A nanobody against a Mesorhizobium gene transfer agent family protein

The surface this nanobody covers is mostly helical, mixing hydrophobic side chains with glutamates, and is bordered by a short strand on one side and a loop near the C-terminus on the other. It belongs to a gene transfer agent family protein from an unclassified Mesorhizobium. All structures and binding outcomes here are computational estimates, and none has been measured.

Target sequence: MSASDKFTVAAHFGDGDKDFCLKSKTGDSLDLLRELERKFDAGIFVLFRQIYSGTYRLDVIREVIRTGLIGGGATTQEAAALIKTYFDHEPLTEHAALALEVLGAILFGKGEAVPAEFAA

Starting nanobody: QVQLQESGGGLVQAGDSLRLSCTTSGSPISLLAMGWFRQAPGEEREFGASITLSGSTNYADSVKGRFTISRDNAKNTVYLQMNSLKAEDTAVYYCAAAVLFGDLRLEAVDYWGQGTQVTVSS

In silico complex, binder last:
Amino acid sequence: MSASDKFTVAAHFGDGDKDFCLKSKTGDSLDLLRELERKFDAGIFVLFRQIYSGTYRLDVIREVIRTGLIGGGATTQEAAALIKTYFDHEPLTEHAALALEVLGAILFGKGEAVPAEFAA
Amino acid sequence: QVQLQESGGGLVQAGDSLRLSCTTSGSPISLLAMGWFRQAPGEEREFGASITLSGSTNYADSVKGRFTISRDNAKNTVYLQMNSLKAEDTAVYYCAAAVLFGDLRLEAVDYWGQGTQVTVSS
Repeated sequence: MSASDKFTVAAHFGDGDKDFCLKSKTGDSLDLLRELERKFDAGIFVLFRQIYSGTYRLDVIREVIRTGLIGGGATTQEAAALIKTYFDHEPLTEHAALALEVLGAILFGKGEAVPAEFAA
Repeated sequence: QVQLQESGGGLVQAGDSLRLSCTTSGSPISLLAMGWFRQAPGEEREFGASITLSGSTNYADSVKGRFTISRDNAKNTVYLQMNSLKAEDTAVYYCAAAVLFGDLRLEAVDYWGQGTQVTVSS
């Protein structure tokens, strides 16, 4: 696990600090991204734009966070339990901000400027 | 159009504390990486502190342990708490924001405030 990985977001969620990454640690590194695309029948960049513009569906936010936890090292069971226990403890806009950071890290790399046309 | 308005600057004695505020309009700060930069007379603008969308913070070595950045998304405001101020902290302090996902860096800033003067006398 790389603490300075440009695709991993360290952030507080639920009961403590967690790592979020949309690259799979096992198998094909793109499998988690494909899972998101299949579930919502949409490309990763489309999901990002929906969250950024405020037109997201609730399930997108939740699934990005859950999938990010798995890529960050949680088991499927641990990620599901964290979501079940804590997701409704914060406003959706706080979760949307986290989901944006998780998607933004995989799309652009952490800390890279995003041209305005990508947010439109 | 994002607009940033700093407040809270002033003249203080070495050792004192001061809290700067930056109120943002035109976009929720929940969509922005935010930070504070400063510029002393005759010097280039330098990084002070940053806070990510998810709340992770980063600080310049010169202020680490003395300054704390925080955000209040409901008030669309970011704060810089400055403790144990020194003469070398004298500068114009600028609130900064950008659309990016991670720590805000000088070269990536999209929006600047007008700045607020902090003067620390000994």

Numbering runs sequentially along each chain, not by an antibody scheme. Initially, the binder's CDR1 touches target Tyr52, CDR2 lies along the helix bearing target Glu101, and CDR3 reaches both that helix and the loop. Each mutant is made from, and compared with, the best design so far, called the parent.

Once binder phenylalanine 101 is changed to histidine, binding is expected to decrease sharply. In the parent, this CDR3 ring nestles among target Phe48, Leu100, Glu101, Gly104, Phe108 and Val114. The mutant cannot be placed reliably on the target. A smaller, more polar ring is probably a poor match for this largely hydrophobic pocket.

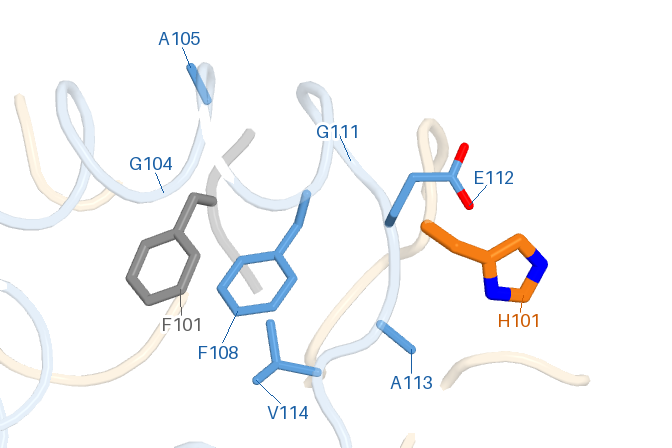
Phenylalanine 101 (old side chain, gray) to histidine (new, orange), laid onto the parent's pose near target Gly104, Phe108 and Val114 (blue). Throughout, dashed lines are the polar contacts of just the one model drawn; the text follows the consensus of the predictions, so the two can differ.

If binder serine 30 becomes asparagine and leucine 53 becomes arginine, predicted binding goes down steeply. Ser30 in CDR1 only grazes target Ala97, while Leu53 in CDR2 rests against target Leu100. No dependable pose emerges. Putting a charge on a hydrophobic contact is a plausible cause, but the mutations are not tested separately.

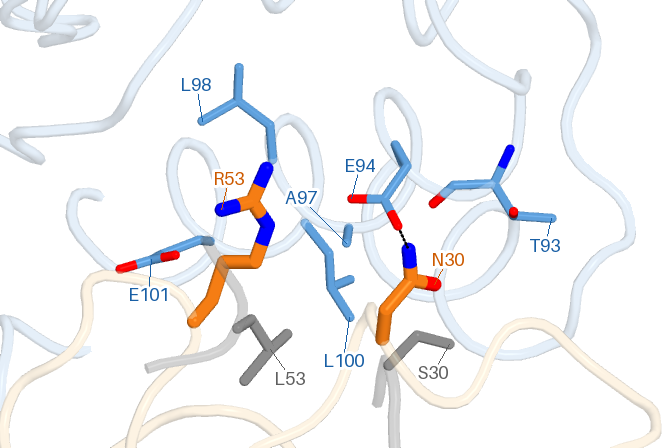
Leucine 53 to arginine and serine 30 to asparagine, with target Glu94, Ala97 and Leu100.

With binder serine 30 to leucine and threonine 52 to tryptophan installed, the nanobody is predicted to be a far inferior binder. The original residues brush target Ala97 and Glu101, respectively. The larger replacements may crowd the helix, though without a trustworthy model of the complex neither can be blamed.

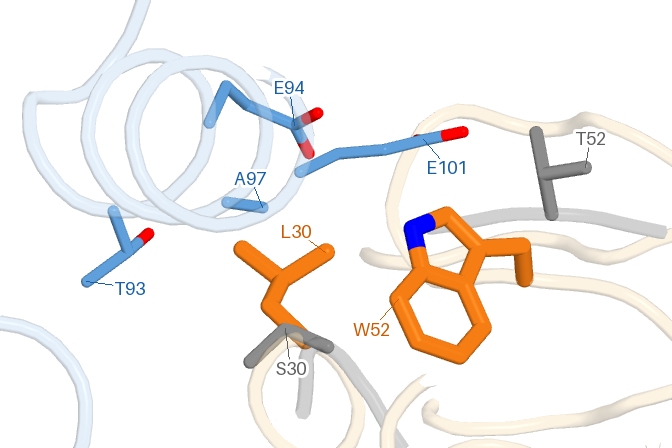
Serine 30 to leucine and threonine 52 to tryptophan, with target Ala97 and Glu101.

With binder serine 30 to aspartate and serine 56 to valine, the mutant likely ranks far below the parent, and its pose is uncertain. Valine lacks the hydroxyl with which Ser56 hydrogen-bonds to the backbone of target Ala10, and aspartate brings negative charge toward an acidic helix. Either could matter.

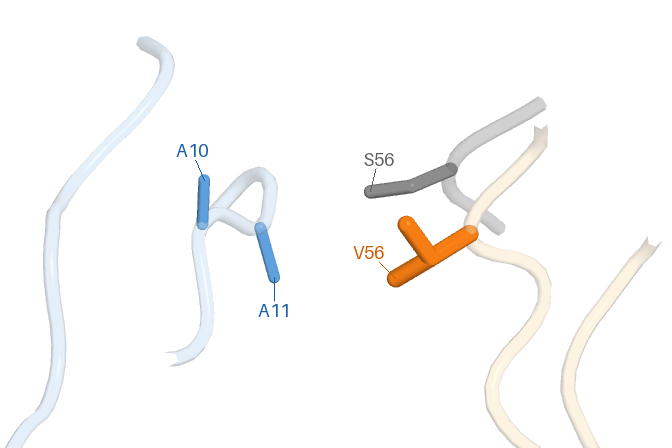
Serine 56 to valine, with target Ala10 and Ala11.

Once binder aspartate 110 is changed to glutamine, binding is expected to increase. The aspartate, in CDR3, makes no lasting contact. Glutamine lies against target Ala113 and hydrogen-bonds to the backbone of target Val114. Its extra length and neutral amide, which can donate hydrogen bonds, seem to suit the loop's exposed backbone. This mutant becomes the parent.

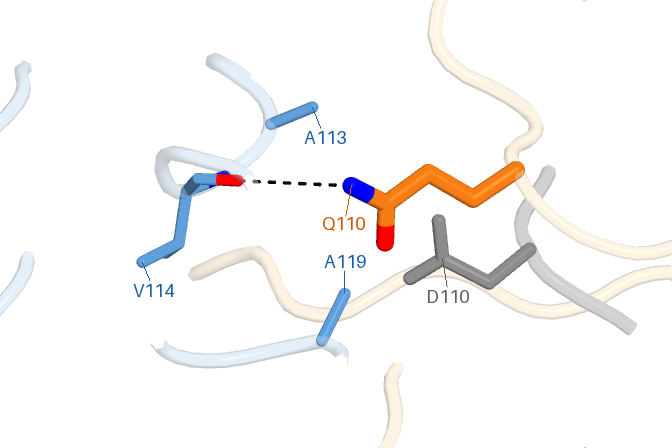
Aspartate 110 to glutamine, with target Ala113, Val114 and Ala119.

If binder serine 56 becomes leucine, predicted binding goes down. In this parent the serine only skims target Ala10 and Ala11, and leucine merely grazes Ala10. Such light contacts explain little, but a hydrophobic group may be poorly suited to the polar backbone of this strand.

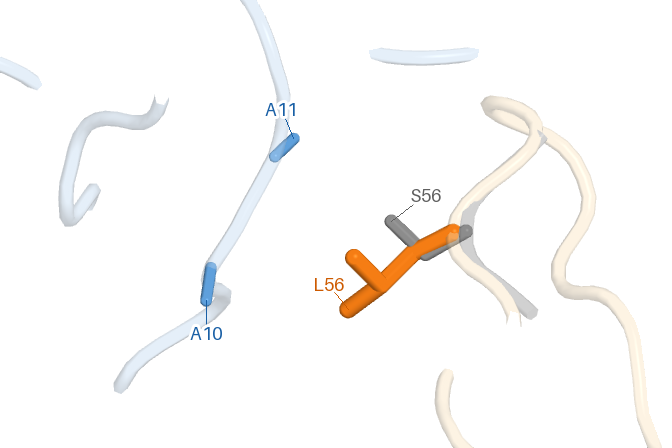
Serine 56 to leucine, with target Ala10 and Ala11.

With binder alanine 108 to leucine and glutamine 110 back to aspartate, the nanobody is predicted to be a much poorer binder. Leu108, like the alanine, only brushes target Gly111 and Ala113. Asp110 gives up the glutamine's contacts, and binder Val99 loses its backbone pairing with target Val114. New contacts elsewhere, including Val99 against target Phe118 and Ala119, do not appear to compensate. Undoing the earlier gain probably explains at least part of the drop.

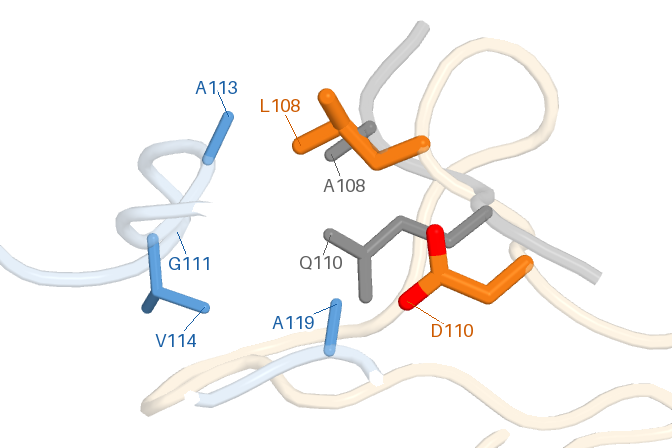
Glutamine 110 to aspartate and alanine 108 to leucine, with target Gly111, Ala113 and Val114.

With binder leucine 53 to tyrosine, the mutant likely ranks far below the parent. Leucine sits against target Leu100 and Glu101, and its backbone hydrogen-bonds to Glu101. Tyrosine loses all this and keeps only a faint touch on target Ala97. The rigid ring apparently cannot settle where the branched side chain fits.

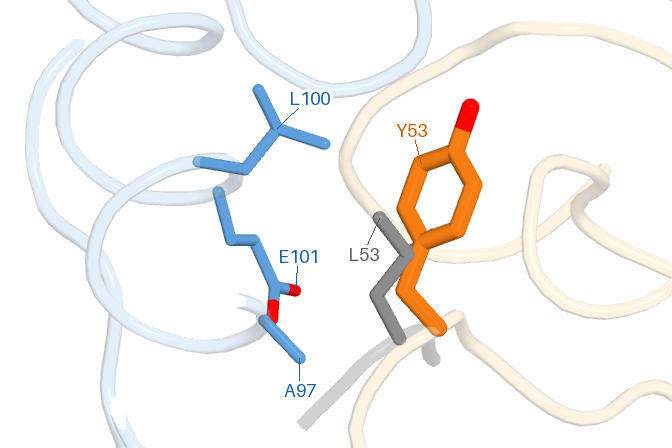
Leucine 53 to tyrosine, with target Ala97, Leu100 and Glu101.

Once binder aspartate 103 is changed to tyrosine and alanine 108 to tryptophan, binding is expected to decrease greatly. Both original CDR3 residues lightly touch target Gly111, and the mutant has no reliable pose. The aromatic rings may crowd the target loop or reshape CDR3, but their effects cannot be separated.

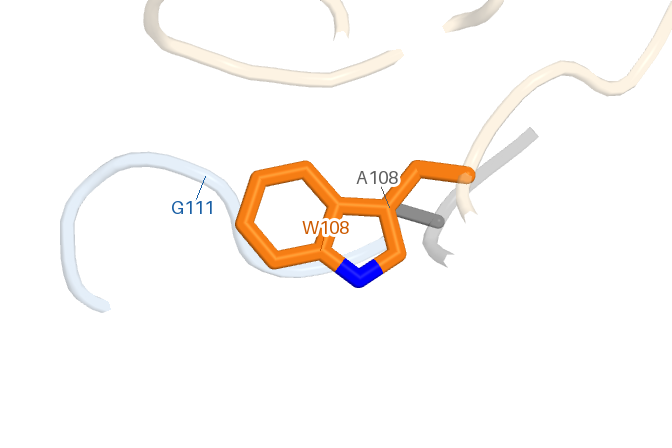
Alanine 108 to tryptophan, with target Gly111.

If binder serine 56 becomes arginine and aspartate 103 becomes glutamate, predicted binding stays about flat. Arg56 leans on target Ala10 and hydrogen-bonds to its backbone, while Glu103 just brushes target Gly111, as the aspartate does. A long polar residue thus seems tolerated at 56, although added contact need not mean added predicted affinity. The parent is kept.

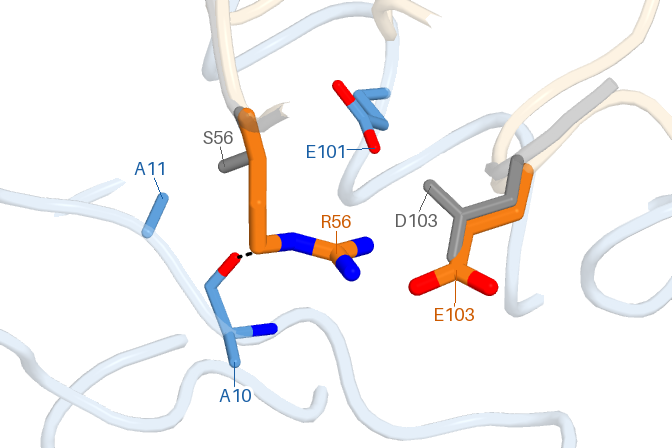
Serine 56 to arginine and aspartate 103 to glutamate, with target Ala10, Ala11 and Glu101.

With binder serine 56 to leucine and arginine 105 to alanine installed, the nanobody is predicted to be an inferior binder. Leu56 now rests on target Ala10, while Ala105 loses the arginine's hydrogen bond to the backbone of target Gly111. Leucine 56 alone already lowers predicted binding, so this says little about the value of Arg105.

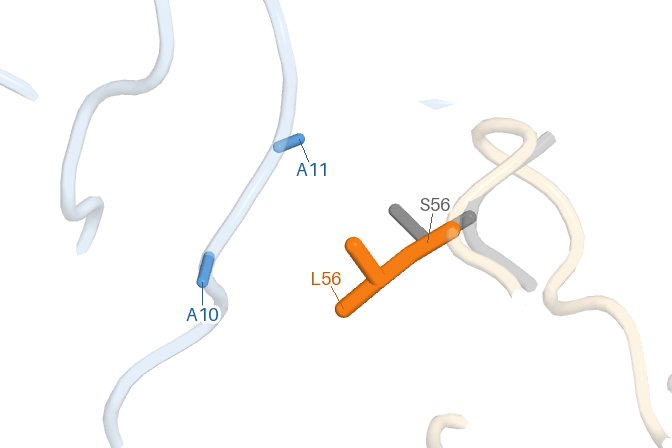
Serine 56 to leucine, with target Ala10 and Ala11.

With binder serine 54 to asparagine, the mutant likely ranks far below the parent. This CDR2 serine touches target Leu98 and hydrogen-bonds through its side chain to target Glu101. Asparagine lies against Glu101 but bonds to it only through the binder backbone, and the Leu98 contact disappears. The site seems to need a compact, precisely placed hydroxyl.

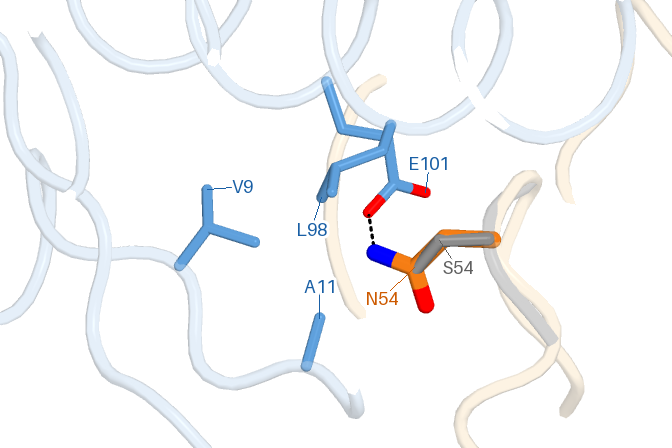
Serine 54 to asparagine, with target Leu98 and Glu101.

Once binder serine 54 is changed to glutamate and serine 56 to arginine, binding is expected to fall sharply. Arg56 again bonds to the backbone of target Ala10. Glu54 contacts target Leu98 and Glu101, but replaces the serine's side-chain hydrogen bond with a negative charge beside another. Since Arg56 appears in an earlier neutral pair, Glu54 is the likelier cause.

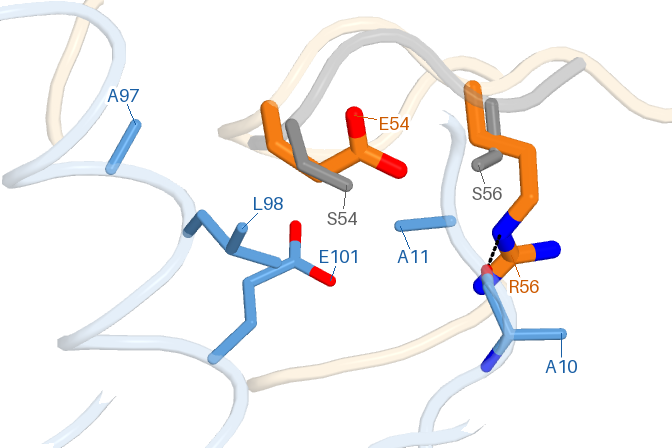
Serine 54 to glutamate and serine 56 to arginine, with target Ala10, Leu98 and Glu101.

If binder leucine 31 becomes asparagine, predicted binding goes up. The CDR1 leucine simply rests on target Tyr52. Asparagine keeps that contact, adds a hydrogen bond to the tyrosine's backbone and touches target Leu100, suggesting that an amide makes fuller use of this spot. Elsewhere, binder Asn73 regains a hydrogen bond to target Glu94, and binder Phe101 loses its backbone bond to target Gly111. This mutant becomes the parent.

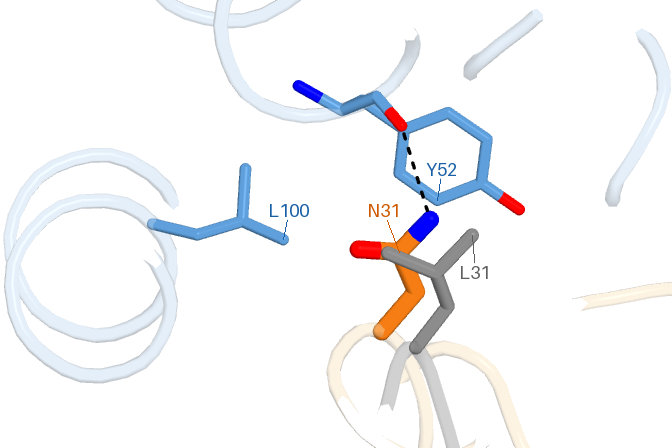
Leucine 31 to asparagine, with target Tyr52 and Leu100.

With binder glycine 102 to proline installed, the nanobody is predicted to be a far weaker binder. The glycine only skims target Glu101, Lys110 and Gly111, but it directly follows binder Phe101. No credible pose is found, perhaps because proline forbids a backbone shape that CDR3 needs to seat that ring.

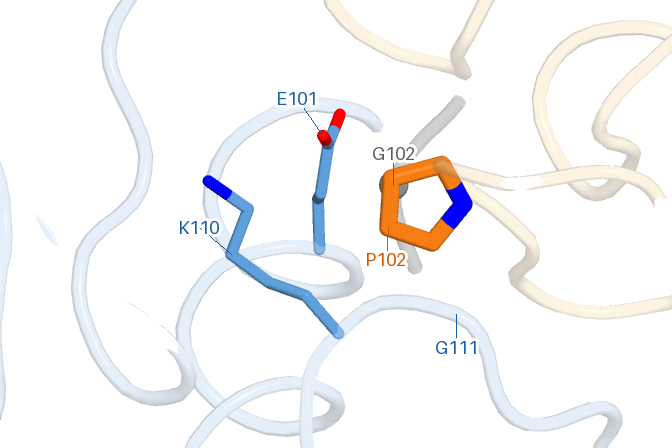
Glycine 102 to proline, with target Glu101, Lys110 and Gly111.

With binder leucine 53 to serine, the mutant likely ranks far below the parent. Close contact with target Leu100 and Glu101 dwindles to light touches on Ala97 and Glu101, even as binder Phe101 recovers contacts with target Gly111 and Val114. Taken with the tyrosine mutant, this suggests that position 53 needs both leucine's hydrophobic bulk and its shape.

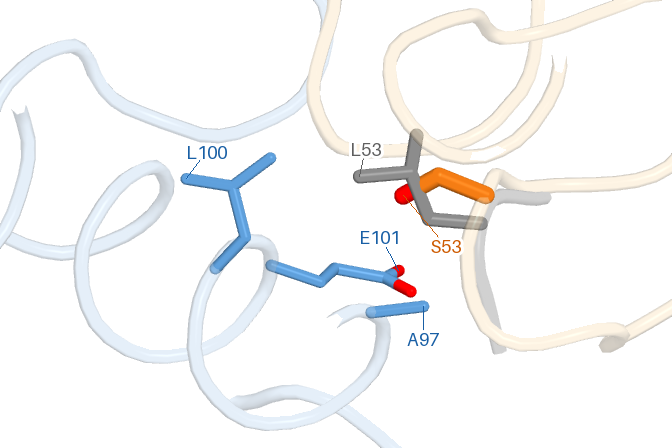
Leucine 53 to serine, with target Ala97, Leu100 and Glu101.

Once binder threonine 52 is changed to arginine and alanine 108 to leucine, binding is expected to increase. Where threonine just grazes target Glu101, arginine forms a salt bridge with it and hydrogen-bonds to the backbone of target Ala10. Leu108 now sits against target Gly111, and framework Arg71 gains a salt bridge to target Glu94, while binder Ser54 and Leu100 shed some packing. Charge pairing is an attractive explanation, but neither mutation is tested alone. Both pass into the new parent.

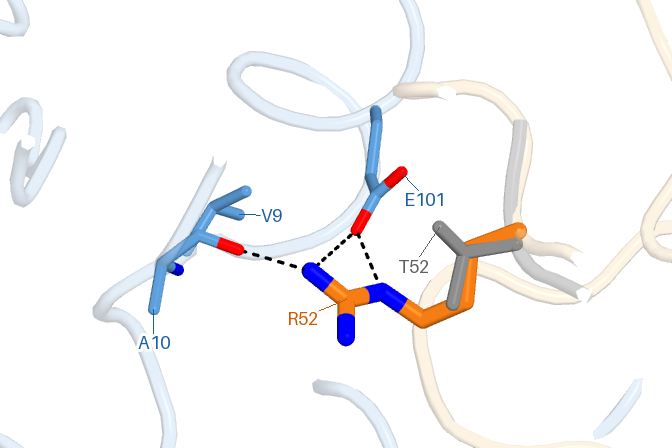
Threonine 52 to arginine, with target Val9, Ala10 and Glu101.

If binder asparagine 31 becomes aspartate and serine 54 becomes threonine, predicted binding goes down steeply. In the parent, these residues hydrogen-bond to the backbone of target Tyr52 and to target Glu101, respectively. The mutant cannot be positioned with confidence. Aspartate lacks the amide's donor, and threonine's methyl group may crowd a tight site, so either could be responsible.

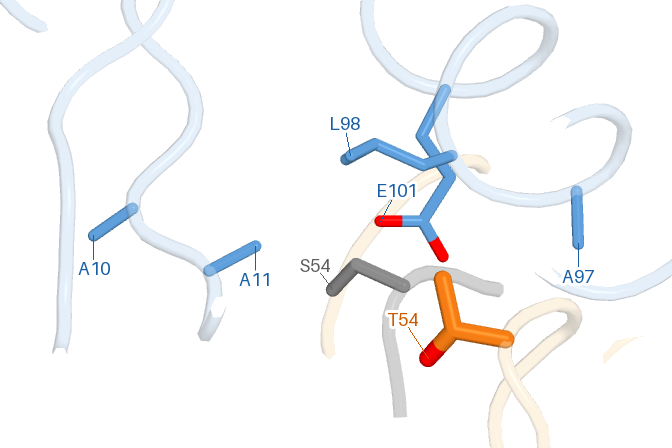
Serine 54 to threonine, with target Ala97, Leu98 and Glu101.

The best design carries leucine 31 to asparagine, threonine 52 to arginine, alanine 108 to leucine and aspartate 110 to glutamine. It is predicted to bind far better than the starting nanobody, and its interface is modelled with confidence.

Final nanobody: QVQLQESGGGLVQAGDSLRLSCTTSGSPISNLAMGWFRQAPGEEREFGASIRLSGSTNYADSVKGRFTISRDNAKNTVYLQMNSLKAEDTAVYYCAAAVLFGDLRLELVQYWGQGTQVTVSS

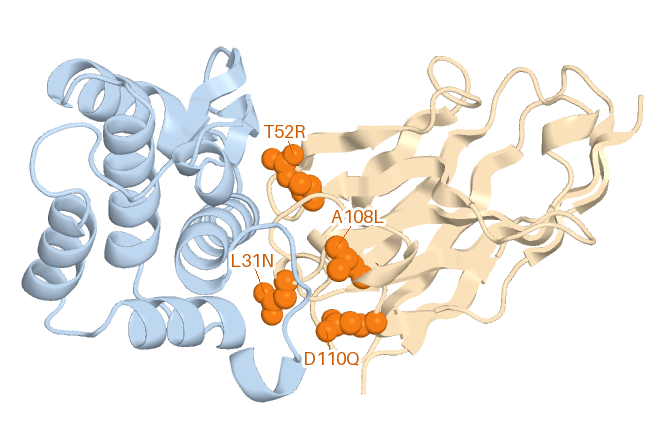
The whole final complex, with the target pale blue, the binder pale orange and side chains that differ from the start as orange spheres.

For this target, the predictions favor a hydrophobic core ringed by well-placed polar groups. The core is binder Phe101, in the pocket lined by target Phe48, Leu100, Gly104 and Phe108, together with binder Leu53 against the helix. Target Glu101 is best served by a small hydroxyl at binder 54 and, probably, an arginine at 52, while framework Arg71 and Asn73 meet target Glu94. At the edges, neutral amides at binder 31 and 110 reach the backbone of target Tyr52 and Val114, and binder Val99 also pairs with Val114. Position 56 appears to prefer a polar side chain, and leucine at 108 is compatible with the best design.

The predictions argue against histidine at binder 101, tyrosine or serine at 53, larger residues at 54, leucine at 56, proline at 102 and aspartate at 110. Changes at 30, bulky aromatics at 52, 103 or 108, and new acidic residues at 31 or 54 also deserve caution, although they appear only in paired mutations and their individual costs remain uncertain.